Biochemist: The target is a Streptomyces protein of peptidase inhibitor family I36: MRVQLATLGSAAALVLALGTASAQPASAAPAAGWDRCPNGYFCIFDGVDGNGTIAWFRSGSPDLRGQSMDNRTSSYWNRNGDQWALYDGYNYGSGCFTVHSGARANLPSRFPSLDNVFSSLQKGGCG

The starting design is a 65-residue minibinder: QMEPLYKVTIYFKGKKKEKILTATEVKELYKKDKKEHGKVTAIKEKDGYLYAIFSSGLIVKYKKI

Predicted structure:
Amino acid sequence: MRVQLATLGSAAALVLALGTASAQPASAAPAAGWDRCPNGYFCIFDGVDGNGTIAWFRSGSPDLRGQSMDNRTSSYWNRNGDQWALYDGYNYGSGCFTVHSGARANLPSRFPSLDNVFSSLQKGGCG
Amino acid sequence: QMEPLYKVTIYFKGKKKEKILTATEVKELYKKDKKEHGKVTAIKEKDGYLYAIFSSGLIVKYKKI
Repeated sequence: MRVQLATLGSAAALVLALGTASAQPASAAPAAGWDRCPNGYFCIFDGVDGNGTIAWFRSGSPDLRGQSMDNRTSSYWNRNGDQWALYDGYNYGSGCFTVHSGARANLPSRFPSLDNVFSSLQKGGCG
Repeated sequence: QMEPLYKVTIYFKGKKKEKILTATEVKELYKKDKKEHGKVTAIKEKDGYLYAIFSSGLIVKYKKI
């Protein structure tokens, strides 16, 4: 249920640096922005344009404090194949907002009332 | 550049009000409405509008202009 915070450089660096800092240029350091969202995941960010702290999910979180993202979402990108529900309350409570597959938005400009308000989210749209 | 503005339409107890608000004012209104009008029961997006529906019967819709 929980999704880990992005560890954008660790896996690539570890895998390729096992033999030495060998061949792989440090260019594997993750770029800021949207492209940090892995394909197949639902991603939230505490900055606009996919910037700032990222968290990504395959199934959801009943409490975004577990990802240090509670009341911090300012952009999102649904790269998952299903629609997702974002909630203004913990434990999938109150304020359910549906994000369709492929949808991406900056909350402060598009939906300012929803900026920094979400406390839980899960796969599957609002019923 | 001019800061973005939002047309906000408020329906409560059979009455309709309209306001033009900045993004900051929209955020503050949403927080105030949660305090005064109870649980948000639904949030919907349609045709560029966002709707928030509160357990008190308050409905607020927001559109960037």

Where do they meet?

Structural biologist: Every structure and outcome here is a computed prediction, not a laboratory measurement. The target offers a hydrophobic patch of F97, F111, P112 and L114, accessible backbone at G95 and C96, and charges at D88, R110 and D115. The binder meets it with a helix, a loop and several strands.

Biochemist: Does K27→E/Y30→M/E45→V in the binder favour or disfavour binding?

Structural biologist: It strongly disfavours predicted binding. Originally, the binder's K27 and E45 form salt bridges with target D115 and R110, while its Y30 hydrogen-bonds to target D88. The mutant has no reliable placement. Repulsion between the new glutamate and D115 may contribute, but no swap is isolated.

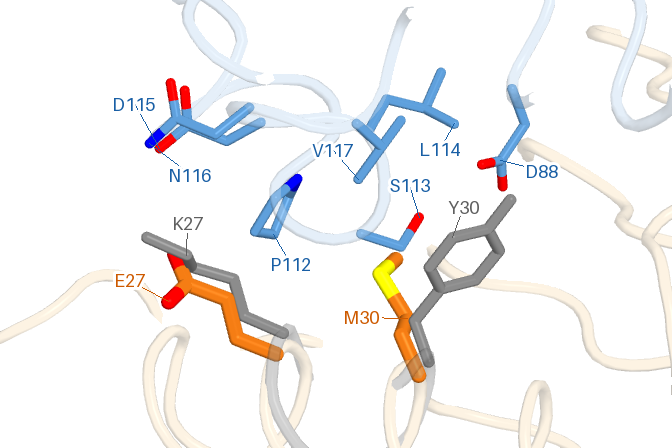
Y30→M/K27→E overlaid on the earlier pose near target D88 and D115, with old side chains gray, new ones orange and target residues blue. These views use one predicted model apiece and draw its polar contacts as dashes; a bond that most other predictions lack is treated as absent in the text.

Biochemist: With E45→P alone, is binding tightened or loosened?

Structural biologist: Much loosened, by the look of the prediction. Proline in the binder's third strand gives up the charge that pairs with target R110 and restricts the backbone. Without a dependable pose, the cause stays uncertain.

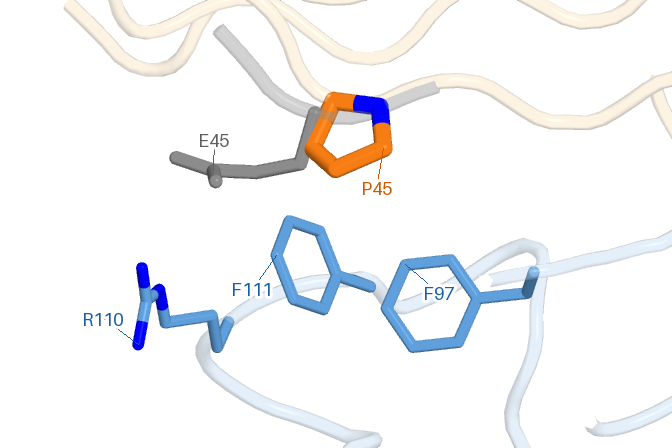
E45→P beside target F97, R110 and F111.

Biochemist: Is binding increased, decreased or unchanged by Y6→F?

Structural biologist: Increased, as modelled, making this the running best. This first-strand residue loses its hydrogen bond to the backbone of target S109 but keeps its ring against P112. Binder P4 now touches S109, while binder K27 leaves P112. The hydroxyl appears dispensable.

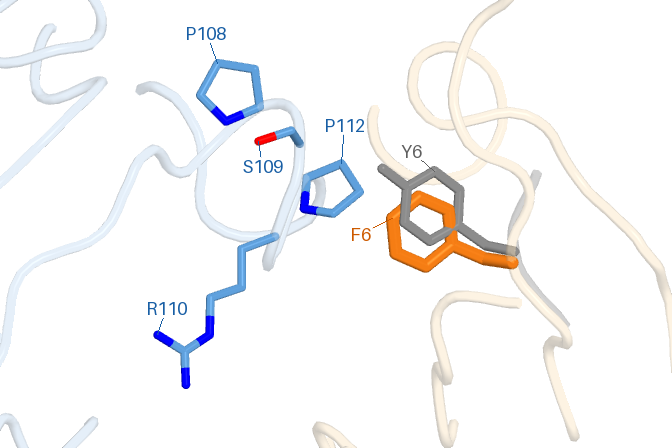
Y6→F beside target S109 and P112.

Biochemist: Does K27→L/Y30→A help or hurt?

Structural biologist: It is predicted to hurt greatly, leaving no convincing docking. On the binder's helix, leucine cannot form the salt bridge to target D115, and alanine lacks both the hydroxyl for D88 and the ring that rests on S113 and V117. Either swap could be responsible.

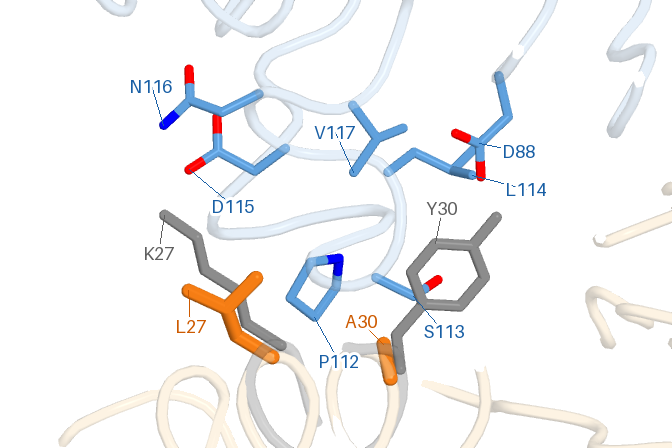
K27→L/Y30→A overlaid on the earlier pose near target D88, S113, D115 and V117.

Biochemist: Does E45→P/A52→S/K64→R tighten or loosen binding?

Structural biologist: It tightens predicted binding, and all three swaps join F6 in the running best. Binder P45 lies against target F97, replacing glutamate's contacts with R110 and F111. Binder R64 hydrogen-bonds to the backbone of target S109, which lysine only grazed. Position 52 has no lasting contact before or after. Since proline fared badly alone, its effect seems to depend on context, which now includes F6, S52 and R64.

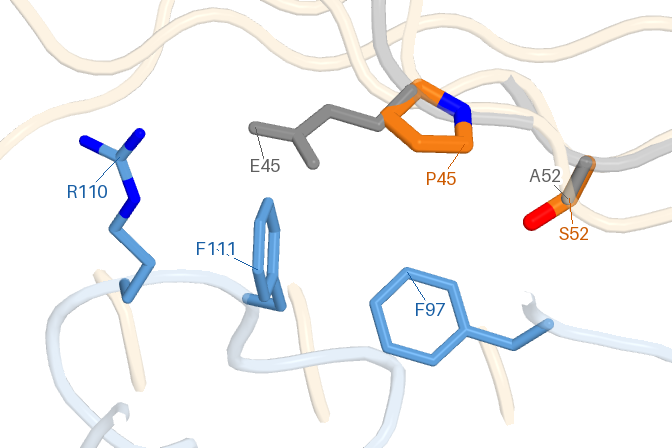
E45→P/A52→S with target F97, R110 and F111.

Biochemist: How would you classify T41→V/S55→L?

Structural biologist: Expected binding is sharply decreased, and the mutant cannot be placed with confidence. Neither the binder's strand residue T41 nor its loop residue S55 steadily touches the target, so contacts don't explain this.

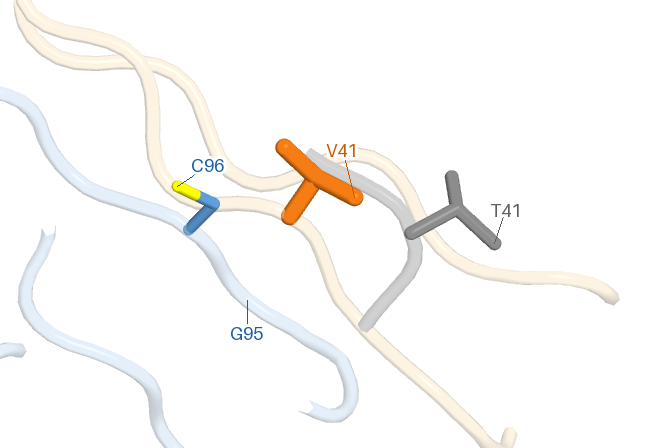
T41→V overlaid on the earlier pose near target G95 and C96.

Biochemist: Is Y30→E/L50→M/Y62→H favourable or unfavourable?

Structural biologist: Very unfavourable in the prediction, with no settled pose. Glutamate would put a negative charge near target D88. The other swaps alter binder L50, which sits against target F97, F111 and L114, and binder Y62, which meets target S113. Their effects cannot be separated.

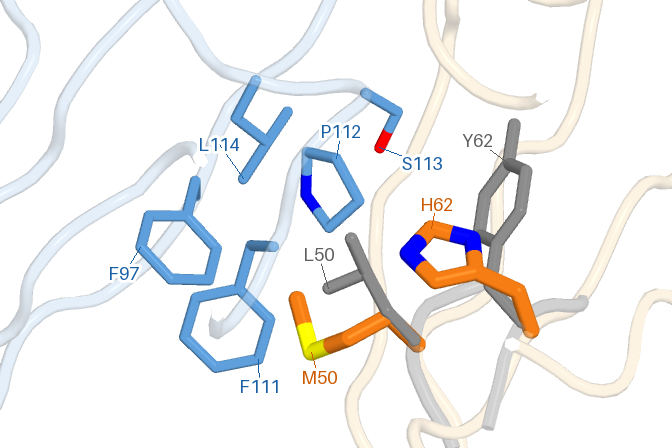
L50→M/Y62→H overlaid on the earlier pose near target F97, F111, S113 and L114.

Biochemist: Tighter or looser with I43→V?

Structural biologist: Far looser, as computed. Binder I43 nestles against target G95, F97 and L114 and makes a backbone hydrogen bond with C96. Valine is just one carbon smaller, yet no trustworthy pose remains. I infer that isoleucine's reach helps fill the patch and support the backbone pairing.

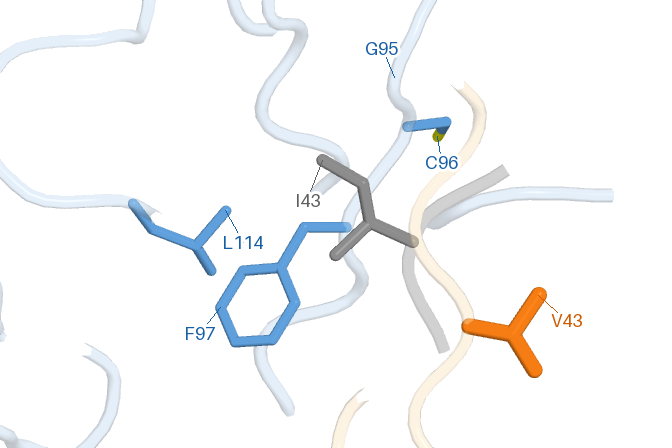
I43→V overlaid on the earlier pose near target G95, C96, F97 and L114.

Biochemist: Does F6→M/K34→E/V40→A increase binding, decrease it or neither?

Structural biologist: It greatly decreases predicted binding. The binder loses its ring against target P112, reverses the charge paired with D88, and shortens the loop side chain against G95. Repulsion from D88 is plausible, but the swaps come together and the new contacts are unresolved.

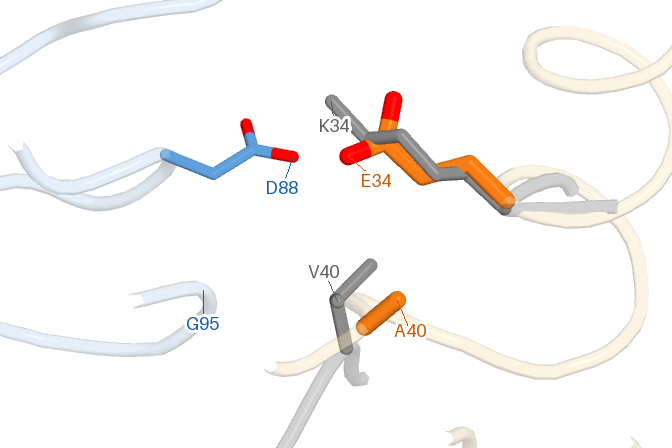
V40→A/K34→E overlaid on the earlier pose near target D88 and G95.

Biochemist: Does S55→L by itself favour or disfavour binding?

Structural biologist: It disfavours modelled binding. Neither serine nor leucine holds a target contact here, so the interface offers no explanation. The setback is smaller than with T41→V included, suggesting that swap adds a cost.

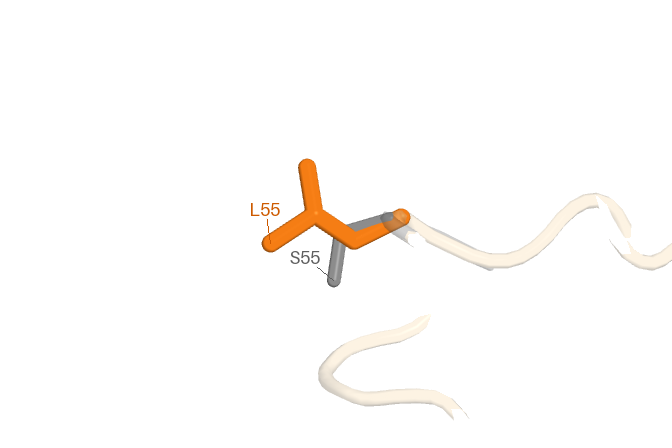
S55→L, with no target residue near enough to draw.

Biochemist: Is binding tightened or loosened with A23→F/K34→H/L50→M?

Structural biologist: Loosened considerably, the prediction suggests, with no clear placement. Phenylalanine may crowd target P112 where alanine fits, and mostly neutral histidine is a poor substitute in the salt bridge to D88. Methionine also replaces a branched side chain on the hydrophobic patch. Any of these could matter.

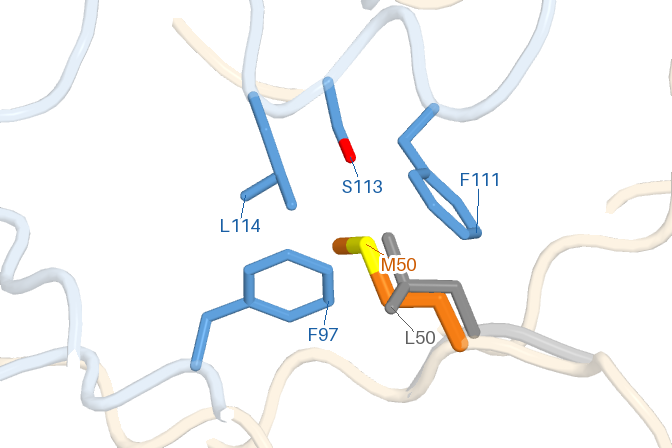
L50→M overlaid on the earlier pose near target F97, F111 and L114.

Biochemist: Which way does V26→H/Y30→K/I43→L move binding?

Structural biologist: Steeply down, as predicted. Binder V26 rests on target P112 and S113, where histidine would be bulkier and more polar. Lysine removes the binder's ring at 30, and leucine shifts the branching at 43. The pose is too uncertain to show which matters.

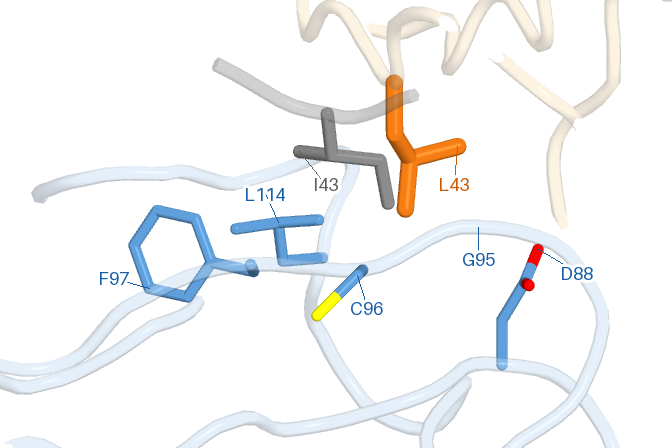
I43→L with target G95, C96, F97 and L114.

Biochemist: Does Y30→F/K34→M/L50→I work for or against binding?

Structural biologist: Heavily against, in the model, and no dependable arrangement emerges. The helix swaps remove the hydroxyl and positive charge that engage target D88, possibly leaving it without polar partners. Isoleucine at binder position 50 may also fit the patch differently.

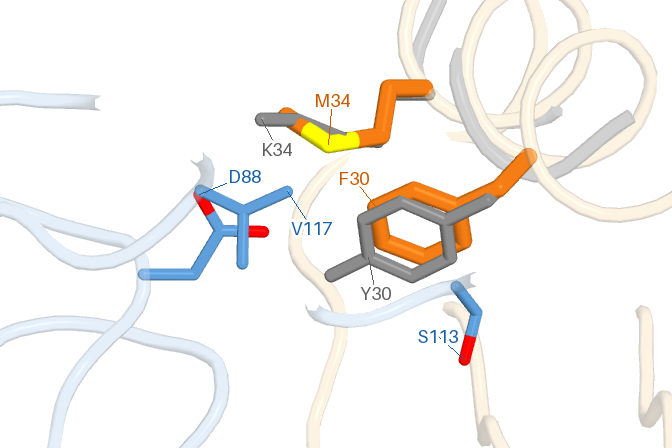
Y30→F/K34→M overlaid on the earlier pose near target D88, S113 and V117.

Biochemist: Does P4→Q/K27→R/L50→M tighten or loosen it?

Structural biologist: It loosens predicted binding greatly, leaving the docking unclear. Arginine keeps the charge facing target D115 but changes its geometry, while glutamine replaces the proline against S109. Every mutant containing L50→M has fared badly, though always with other swaps present.

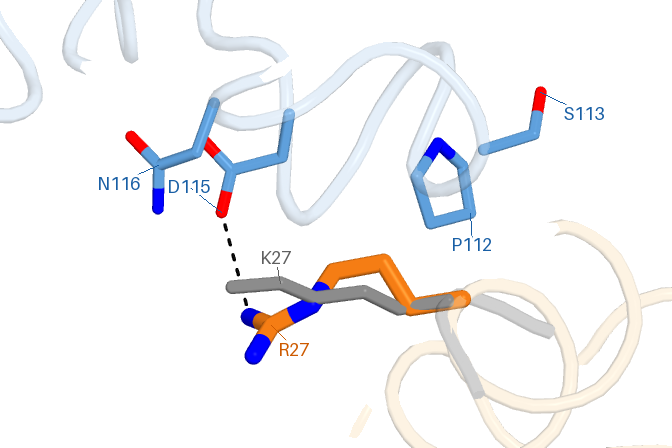
K27→R near target P112, S113, D115 and N116.

Biochemist: Increased, decreased or unchanged with T9→V/K17→E?

Structural biologist: Increased, in the prediction, and this becomes the running best. Neither strand position holds a target contact before or after, but binder Y62 gains packing against target F111 and P112 and a hydrogen bond to the backbone of S113. Valine suits strands, so an indirect effect through the fold is possible, though neither swap can take the credit alone.

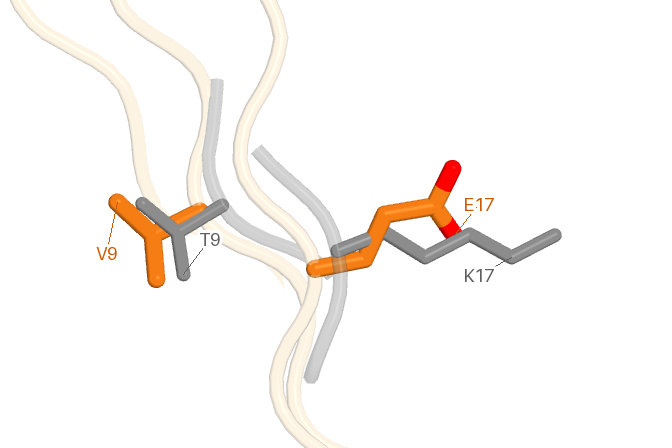
T9→V/K17→E, with no target residue near enough to draw.

Biochemist: Does Y30→F/K34→R/V40→A favour or disfavour binding?

Structural biologist: It strongly disfavours computed binding. Binder F30 keeps target S113 but loses D88 and V117. Binder R34 retains the D88 salt bridge and reaches V117, while binder A40 keeps the backbone bond to target G95 without the packing.

Elsewhere, binder K39 now touches target D88 and G89. The backbone bond to target C96 passes from binder I43 to A42, and I43 also leaves G95 and F97. That slipped pairing may explain the loss.

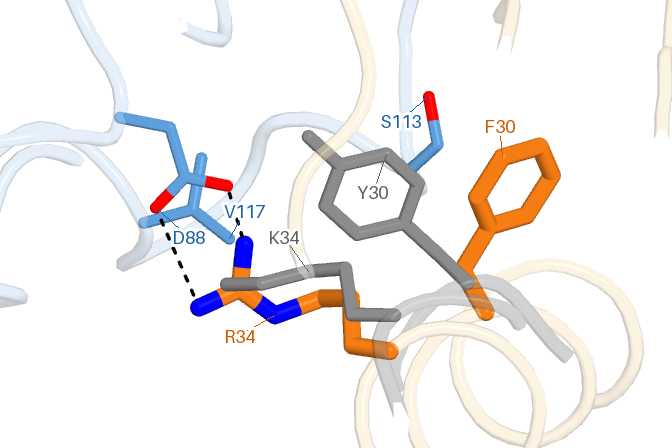
Y30→F/K34→R beside target D88, S113 and V117.

Biochemist: Which design is best overall?

Structural biologist: The one carrying Y6→F/T9→V/K17→E/E45→P/A52→S/K64→R. Its predicted binding is far better than the start's, and its interface is modelled with confidence. Its sequence is: QMEPLFKVVIYFKGKKEEKILTATEVKELYKKDKKEHGKVTAIKPKDGYLYSIFSSGLIVKYKRI

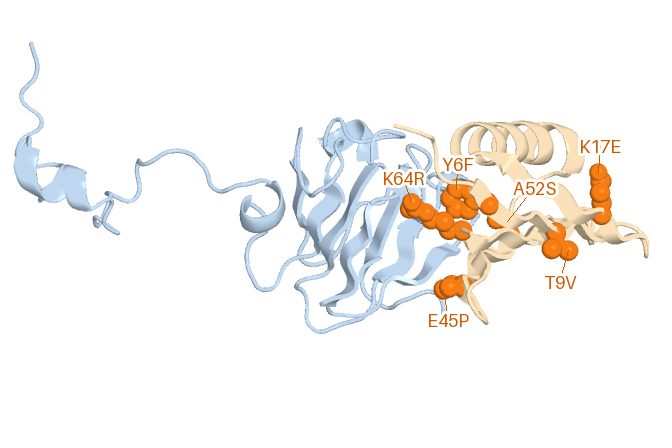
The whole final complex, with the target pale blue, the binder pale orange and side chains that differ from the start as orange spheres.

Biochemist: What does this target want from a binder?

Structural biologist: The predictions favour closely fitted hydrophobic side chains: binder I43, P45 and L50 over the target's F97, F111 and L114 patch, and binder F6, A23 and V26 around target P112. Isoleucine at 43 has direct support from a single swap, whereas proline at 45 is tolerated only alongside other changes.

They also favour backbone pairing from binder V40 and I43 to target G95 and C96. On the binder's helix, tyrosine at 30 and lysine at 34 suit target D88, and lysine at 27 suits D115. Binder Y62 and R64 add hydrogen bonds to target S113 and S109, respectively.

The predictions argue against shortening I43 or placing leucine at 55. They also discourage putting acids opposite the target's aspartates or removing their polar partners, though that evidence comes from combined swaps.